# Mutating a minibinder against a DUF3037 protein

The target is a DUF3037 domain-containing protein from Bacteroidota. Its site consists of an exposed β-strand, a neighbouring helix and an acidic patch just beyond that helix.

Target sequence: MQEKNLYEYAIIRLLPNVEREEFLNVGLILFCKHKKFIKVAFEVDENRLKAFATIDVDFIKRNLLAFQQIANADKDAGLVATFDLPSRFRWLTAMRSSMIQTSRPHPGMCADLEKTFDRIYAQLVSQMEE

Starting binder, 72 residues: MSSSSSSRRRKYKVLEWKGLVYVFPPDSDMVYVYQKDKGRLTLESKPKKDVKGLPDDTKEYTWDEIIELLAR

Backbone model:
């Protein structure tokens, strides 16, 4: 009998300052309260970012690194990193910064959280079209 | 007990191995695994138990030093 886990995922997005009508999907956060599971992965391509606008790539990288620190309760990222796991996920998926936000959380059910993370990441973040 | 900035006091053990940068945060069950390739930076966080067979020649870095390492 296969155990099913209720999870929520959100896409991590960059919003370039120049236009605000476009965003890049750069990563994924996935959370399961019952299993005390949270995982973040991202991919930052400097050449792709430069094509949008004049962007401070180092500032973006610092903010994405802080995002993952908060998700993993790394205290160097500040007060929110000290919150409990559901609160960290809710904060990360509700926040609105000038450059980084997420999609709305999307619920699902799965037997294997790691495999589900990898599948969603490959499907929605690491698209290899064309 | 309050002394200097926590970010300046905390040291992470870091290992560069086979094109990856492993960052071990203090007091954590997780390891951050970074890959930098031709202007692309990727991250995955993994449980320490899933990362075995690494050399034990880590170096200690502050978070700011890790950011600089990943920026090169």
């Amino acid at each position: 009998m296969q155990e099913k886990n209720l999870y929520e995922y959100a896409i991590i997005r960059l919003l370039p300052n120049v236009e605000r009508e476009e965003f890049l999907n750069v990563g994924l956060i996935l959370f399961c309260k019952h299993k005390k599971f949270i995982k973040v992965a991202f991919e930052v391509d400097e050449n792709r970012l430069k094509a949008f606008a004049t962007i401070d790539v180092d500032f973006i990288k610092r903010n994405l690194l802080a995002f993952q620190q908060i998700a993993n309760a790394d205290k160097d990222a500040g007060l929110v990193a000290t919150f409990d796991l559901p609160s960290r996920f809710r904060w990360l998926t509700a926040m609105r910064s000038s450059m980084i936000q997420t999609s709305r959380p999307h619920p699902g059910m799965c037997a294997d959280l790691e495999k589900t993370f990898d599948r969603i990441y490959a499907q929605l973040v690491s698209q290899m079209e064309e | 007990m309050s002394s200097s900035s926590s970010s300046r006091r905390r040291k992470y053990k870091v290992l560069e191995w086979k094109g990856l940068v492993y960052v071990f945060p203090p007091d954590s069950d997780m390891v951050y695994v970074y890959q930098k390739d031709k202007g692309r930076l990727t991250l995955e966080s993994k449980p320490k138990k899933d990362v075995k067979g690494l050399p034990d020649d880590t170096k200690e870095y502050t978070w700011d030093e890790i950011i600089e390492l990943l920026a090169r």

The binder's fourth strand pairs with the target's backbone at F42 and V44, while its helix rests against target R62, L65 and Q69. All structures and binding effects described here are computed predictions rather than measurements. Each step mutates the parent sequence, meaning the best design so far.

## 1. Y12→N + R40→T + L41→A

Y12→N + R40→T + L41→A is predicted to weaken binding greatly. In the parent sequence, Y12 hydrogen-bonds to target D74 and D76, R40 forms salt bridges with target E43 and D45, and L41 lies against target K61. The variant has no reliable placement, so the damage cannot be divided among them.

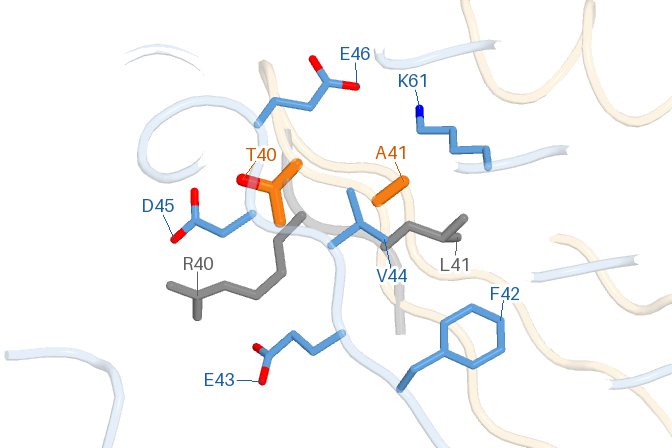
Binder R40→T + L41→A near target E43, D45 and K61, with old side chains gray, new ones orange and target residues blue. Throughout, dashed lines are the polar contacts of just the one model drawn; the discussion ignores those that don't recur across predictions.

## 2. Y34→F

With Y34→F, predicted binding is much weaker. The ring still meets target L65 but lacks the hydroxyl that bonded to target Q68. New salt bridges elsewhere do not compensate, suggesting that this hydrogen bond matters.

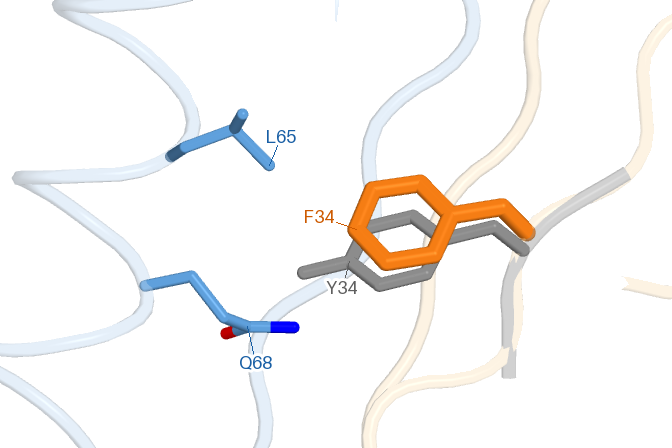
Binder Y34→F beside target L65 and Q68.

## 3. Y12→M + Y32→I + L43→N

Y12→M + Y32→I + L43→N gives a poorer predicted binder. Replacing the tyrosines removes their hydrogen bonds to the acidic patch. Binder N43 gains a hydrogen bond to target Q68 but loses the backbone pairing with target F42. Either loss could contribute.

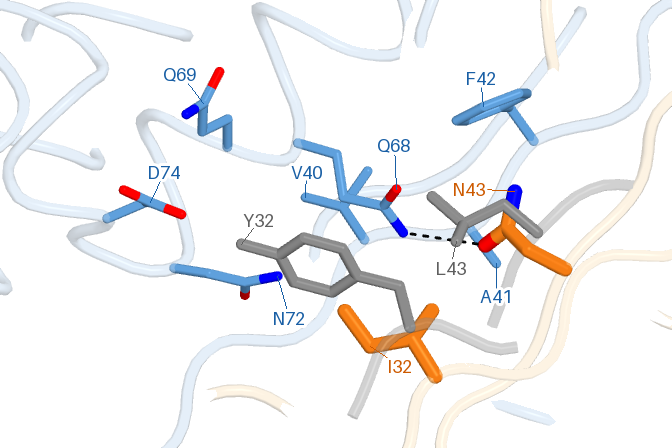
Binder Y32→I + L43→N with target F42, Q68, N72 and D74.

## 4. Y32→L + L43→S

Y32→L + L43→S is predicted to strengthen binding and becomes the parent sequence. Binder S43 hydrogen-bonds to target Q68 while preserving the backbone bond to target F42. Binder L32 gives up the bond to target D74 and only grazes the helix. Serine looks the likelier source of the gain, though neither mutation is tested alone.

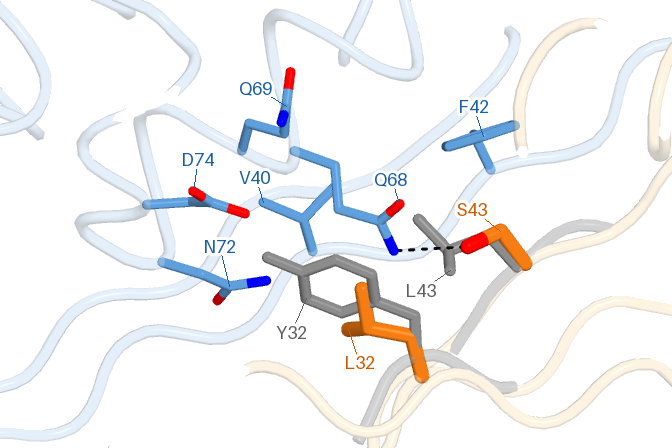
Binder Y32→L + L43→S with target F42, Q68, N72 and D74.

## 5. E44→K

The E44→K variant is expected to be a much weaker binder. Where glutamate made only glancing contact, lysine lies against target K39 and forms a salt bridge with target E114. Binder W63 loses its hydrogen bond to target Q69, but the contacts do not readily explain so large a drop.

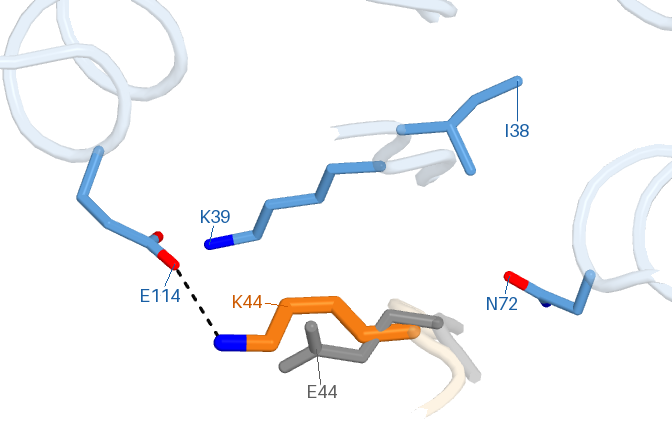
Binder E44→K near target K39 and E114, with the old binder overlaid on the new pose.

## 6. S43→D

Predicted binding is far weaker with S43→D, and no dependable pose emerges. Serine fits between target F42 and Q68, where a carboxylate may be too costly to shield from water.

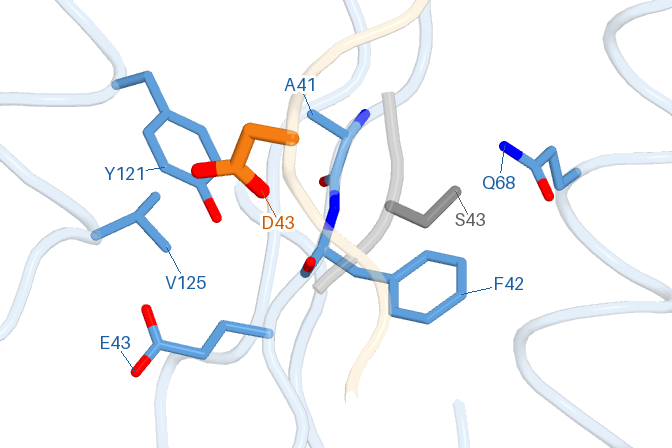
Binder S43→D overlaid on the earlier pose, near target F42 and Q68.

## 7. E44→T

E44→T makes a better predicted binder and is carried forward. Like glutamate, threonine only brushes target K39, V40, A41 and Q68, so contacts do not explain the gain. Its β-branched shape favors strands and may steady the binder's pairing edge.

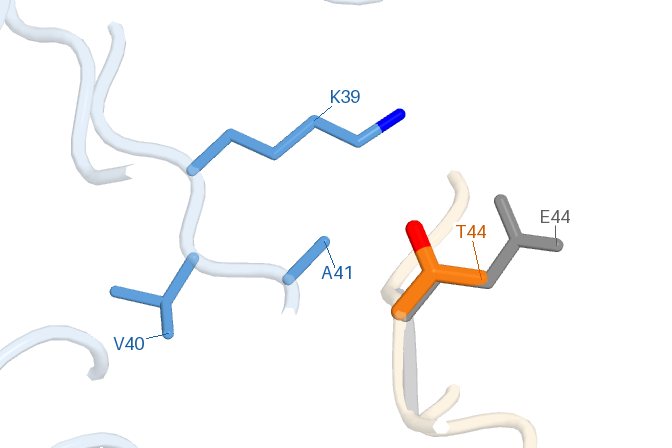
Binder E44→T opposite target K39, V40 and A41.

## 8. Y34→F + L41→F + S43→E

Y34→F + L41→F + S43→E is predicted to weaken binding sharply, leaving the pose uncertain. It removes the hydroxyl that bonds to target Q68, as in step 2, enlarges the side chain beside target K61, and puts a charge at binder position 43, as in step 6.

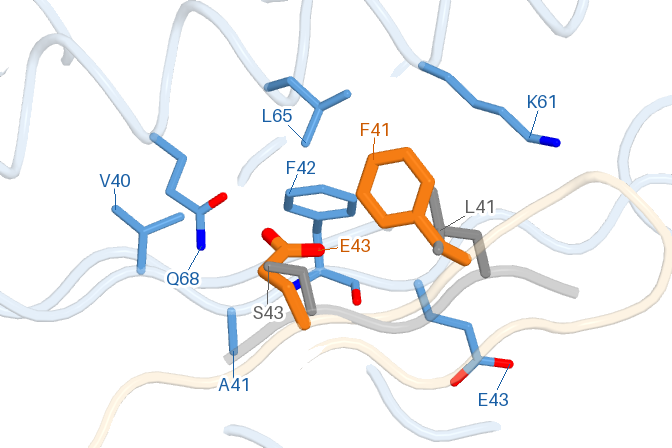
Binder L41→F + S43→E overlaid on the earlier pose, near target F42, K61 and Q68.

## 9. Y34→S + T44→N + S45→Y

For Y34→S + T44→N + S45→Y, predicted binding is weaker. Binder N44 meets target A41, and Y45 trades a backbone bond to target K39 for packing against target Q68 and N72. Binder S34 is too short to keep tyrosine's hold on target L65 and Q68, which may outweigh those additions.

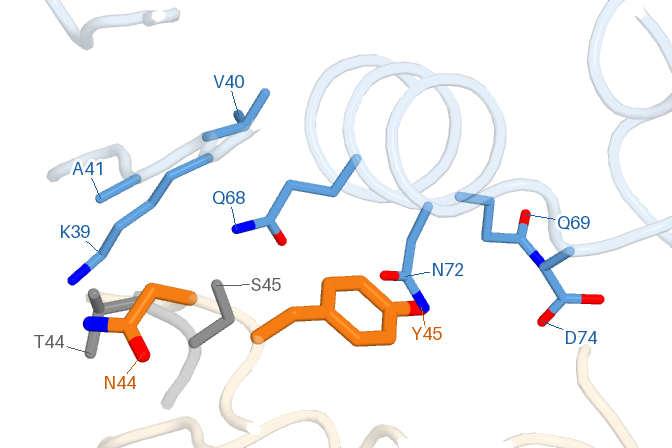
Binder T44→N + S45→Y with target K39, A41, Q68 and N72.

## 10. D37→S + Y61→L

D37→S + Y61→L leaves predicted binding about the same, and the parent sequence stays. Neither position steadily contacts the target before or after, consistent with the indifference.

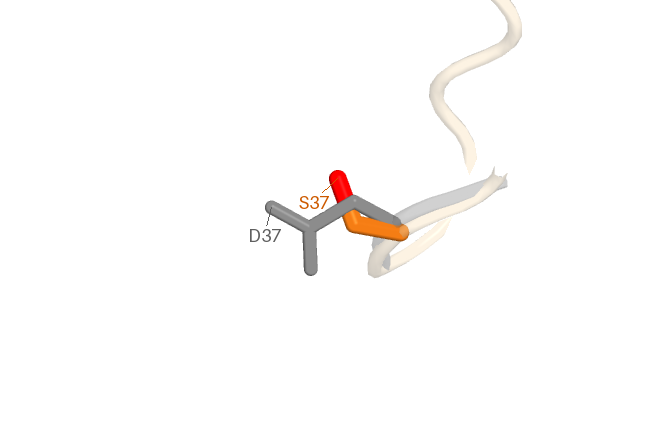
Binder D37→S, with no target residue near enough to draw.

## 11. T44→M

T44→M yields a poorer predicted binder. Methionine merely skims target A41 and Q68, and binder T42 loses its packing against target E43. This fits the idea that threonine supports the strand's shape.

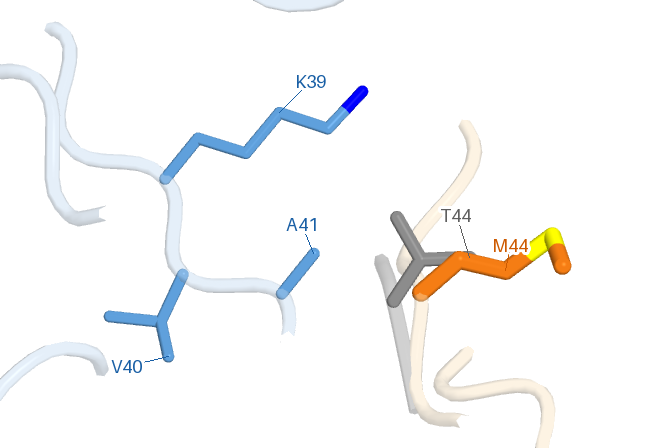
Binder T44→M opposite target K39, V40 and A41.

## 12. K49→S + I66→V + A71→L

K49→S + I66→V + A71→L is expected to give a stronger binder, and all three mutations enter the parent sequence. Alanine hardly reached the target helix, whereas leucine nestles against its D58, K61 and R62, whose side-chain carbons can offer nonpolar surface. Binder R10 and Y12 also gain polar bonds to target D76. Binder positions 49 and 66 make no steady contact, so L71 is a plausible cause, though it is not isolated.

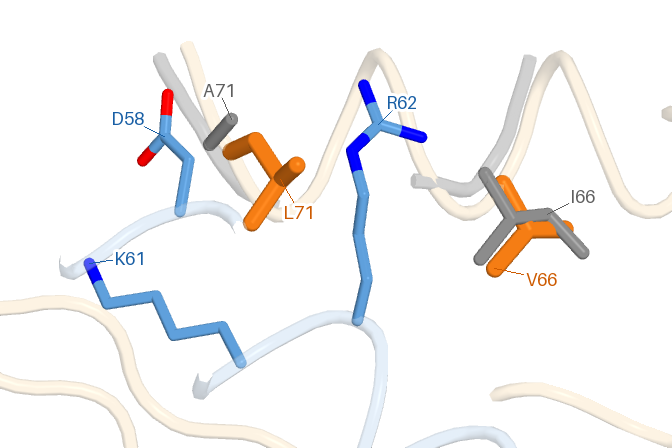
Binder I66→V + A71→L with target D58, K61 and R62.

## 13. S43→Y + L71→Y

S43→Y + L71→Y makes a far poorer predicted binder. Binder Y43 hydrogen-bonds to target Q68 and N72, and Y71 to the target backbone at D58 and R62. However, binder L41 stops packing against target F42, and S45 loses its backbone bond to target K39. The bulky rings may disturb how the strands sit together.

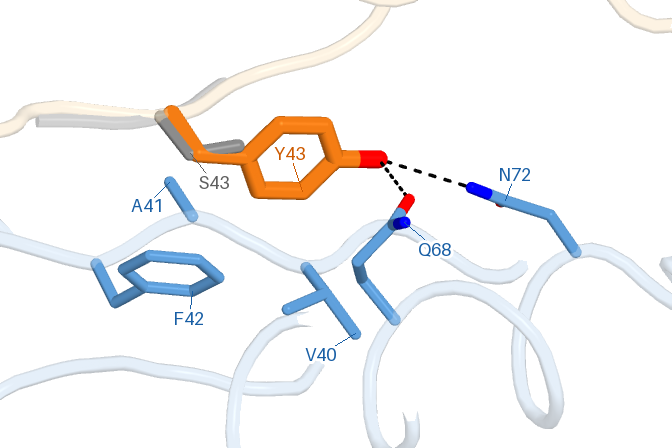
Binder S43→Y among target V40, A41, F42, Q68 and N72.

## 14. R10→K + L41→R + S43→Q

Predicted binding is much weaker after R10→K + L41→R + S43→Q, and the binder cannot be placed reliably. Judging from the earlier pose, lysine may engage target D74 and D76 less well, arginine brings like charge toward target K61, and glutamine may crowd serine's space.

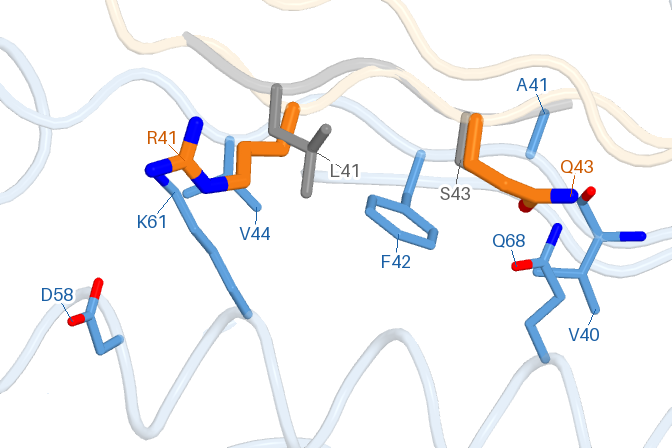
Binder L41→R + S43→Q overlaid on the earlier pose, near target F42, K61 and Q68.

## 15. T42→V

T42→V makes little difference to predicted binding and is not kept. Valine rests against target E43 just as the similarly shaped threonine does, so the hydroxyl appears dispensable.

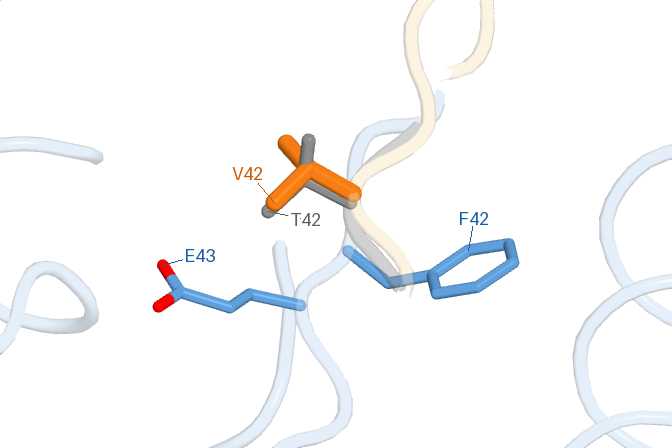
Binder T42→V beside target F42 and E43.

## 16. Y61→L + W63→Y + I67→A

With Y61→L + W63→Y + I67→A, predicted binding is essentially unchanged, so the parent sequence stands. Binder Y63 still touches target Q69, though without tryptophan's hydrogen bond, suggesting that bond is not essential. Binder position 67 remains marginal, and 61 stays out of contact.

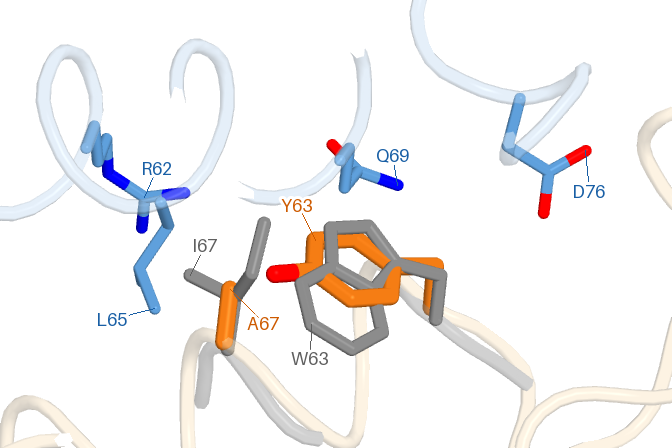
Binder W63→Y + I67→A near target R62, L65 and Q69.

## 17. T42→N + T44→I + I67→D

T42→N + T44→I + I67→D is predicted to weaken binding substantially. The binder adopts a different pose: its residue 42 moves from target E43 to A41, and I44 reaches target F37, suggesting a slipped strand. Binder D67 only grazes target R62 and L65. No single mutation can be blamed.

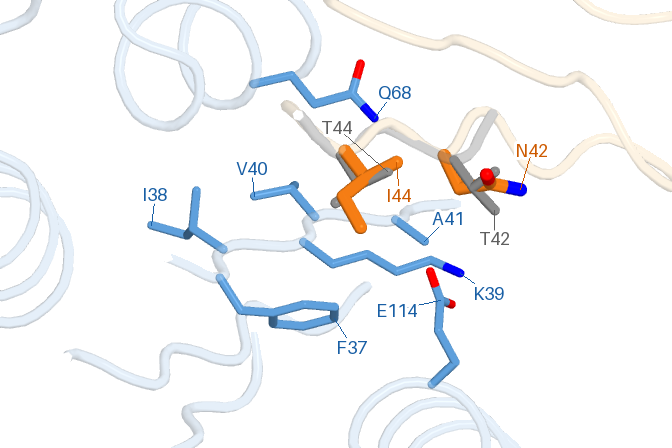
Binder T42→N + T44→I near target F37 and A41, with the old binder overlaid on the new pose.

## 18. R40→I + S43→K

The R40→I + S43→K variant is expected to be a far weaker binder and has no trustworthy pose. Isoleucine cannot replace arginine's salt bridge with target E43, and lysine adds both length and charge between target F42 and Q68. Either could be responsible.

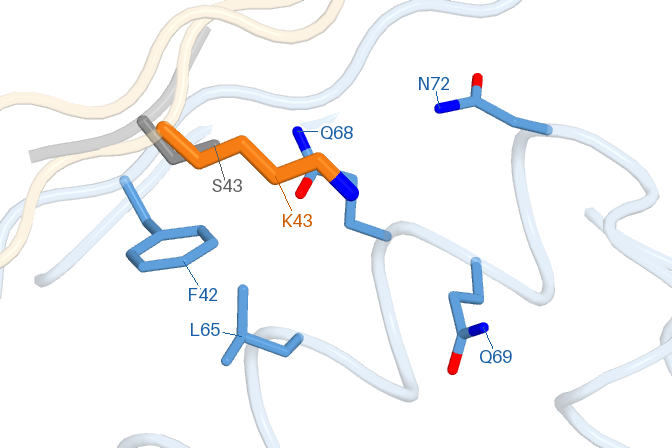
Binder S43→K overlaid on the earlier pose, near target F42, L65 and Q68.

## The best design and what this target wants

The best design comes from step 12 and carries Y32→L + L43→S + E44→T + K49→S + I66→V + A71→L. Its predicted binding is far stronger than the starting binder's, and its interface is modelled with confidence.

Final sequence: MSSSSSSRRRKYKVLEWKGLVYVFPPDSDMVLVYQKDKGRLTSTSKPKSDVKGLPDDTKEYTWDEVIELLLR

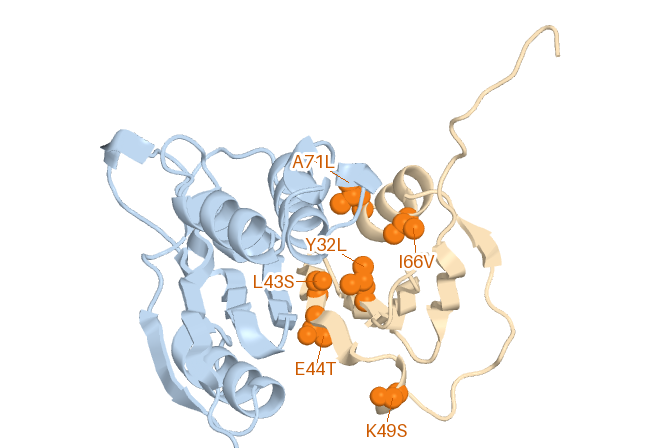
The final complex, with the target pale blue, the binder pale orange and side chains that differ from the start as orange spheres.

The predictions favor an intact strand pairing, with binder G39, L41 and S43 bonded to the backbone of target E46, V44 and F42. Binder position 43 appears to need a small, neutral, polar side chain that reaches target Q68. Threonine is the best residue tried at 44, while 42 accepts threonine or valine.

Against the target helix, the predictions favor binder Y34 with its hydroxyl, and probably leucine at 71, alongside the packing of W63 and L70. Binder R10 and Y12 engage target D74 and D76, and binder R40 pairs with target E43, although none is mutated alone.

Avoid charge or bulk at binder position 43, long side chains at 44, and loss of the Y34 hydroxyl. Added contacts do not ensure stronger predicted binding, particularly when they come at the expense of the strand pairing.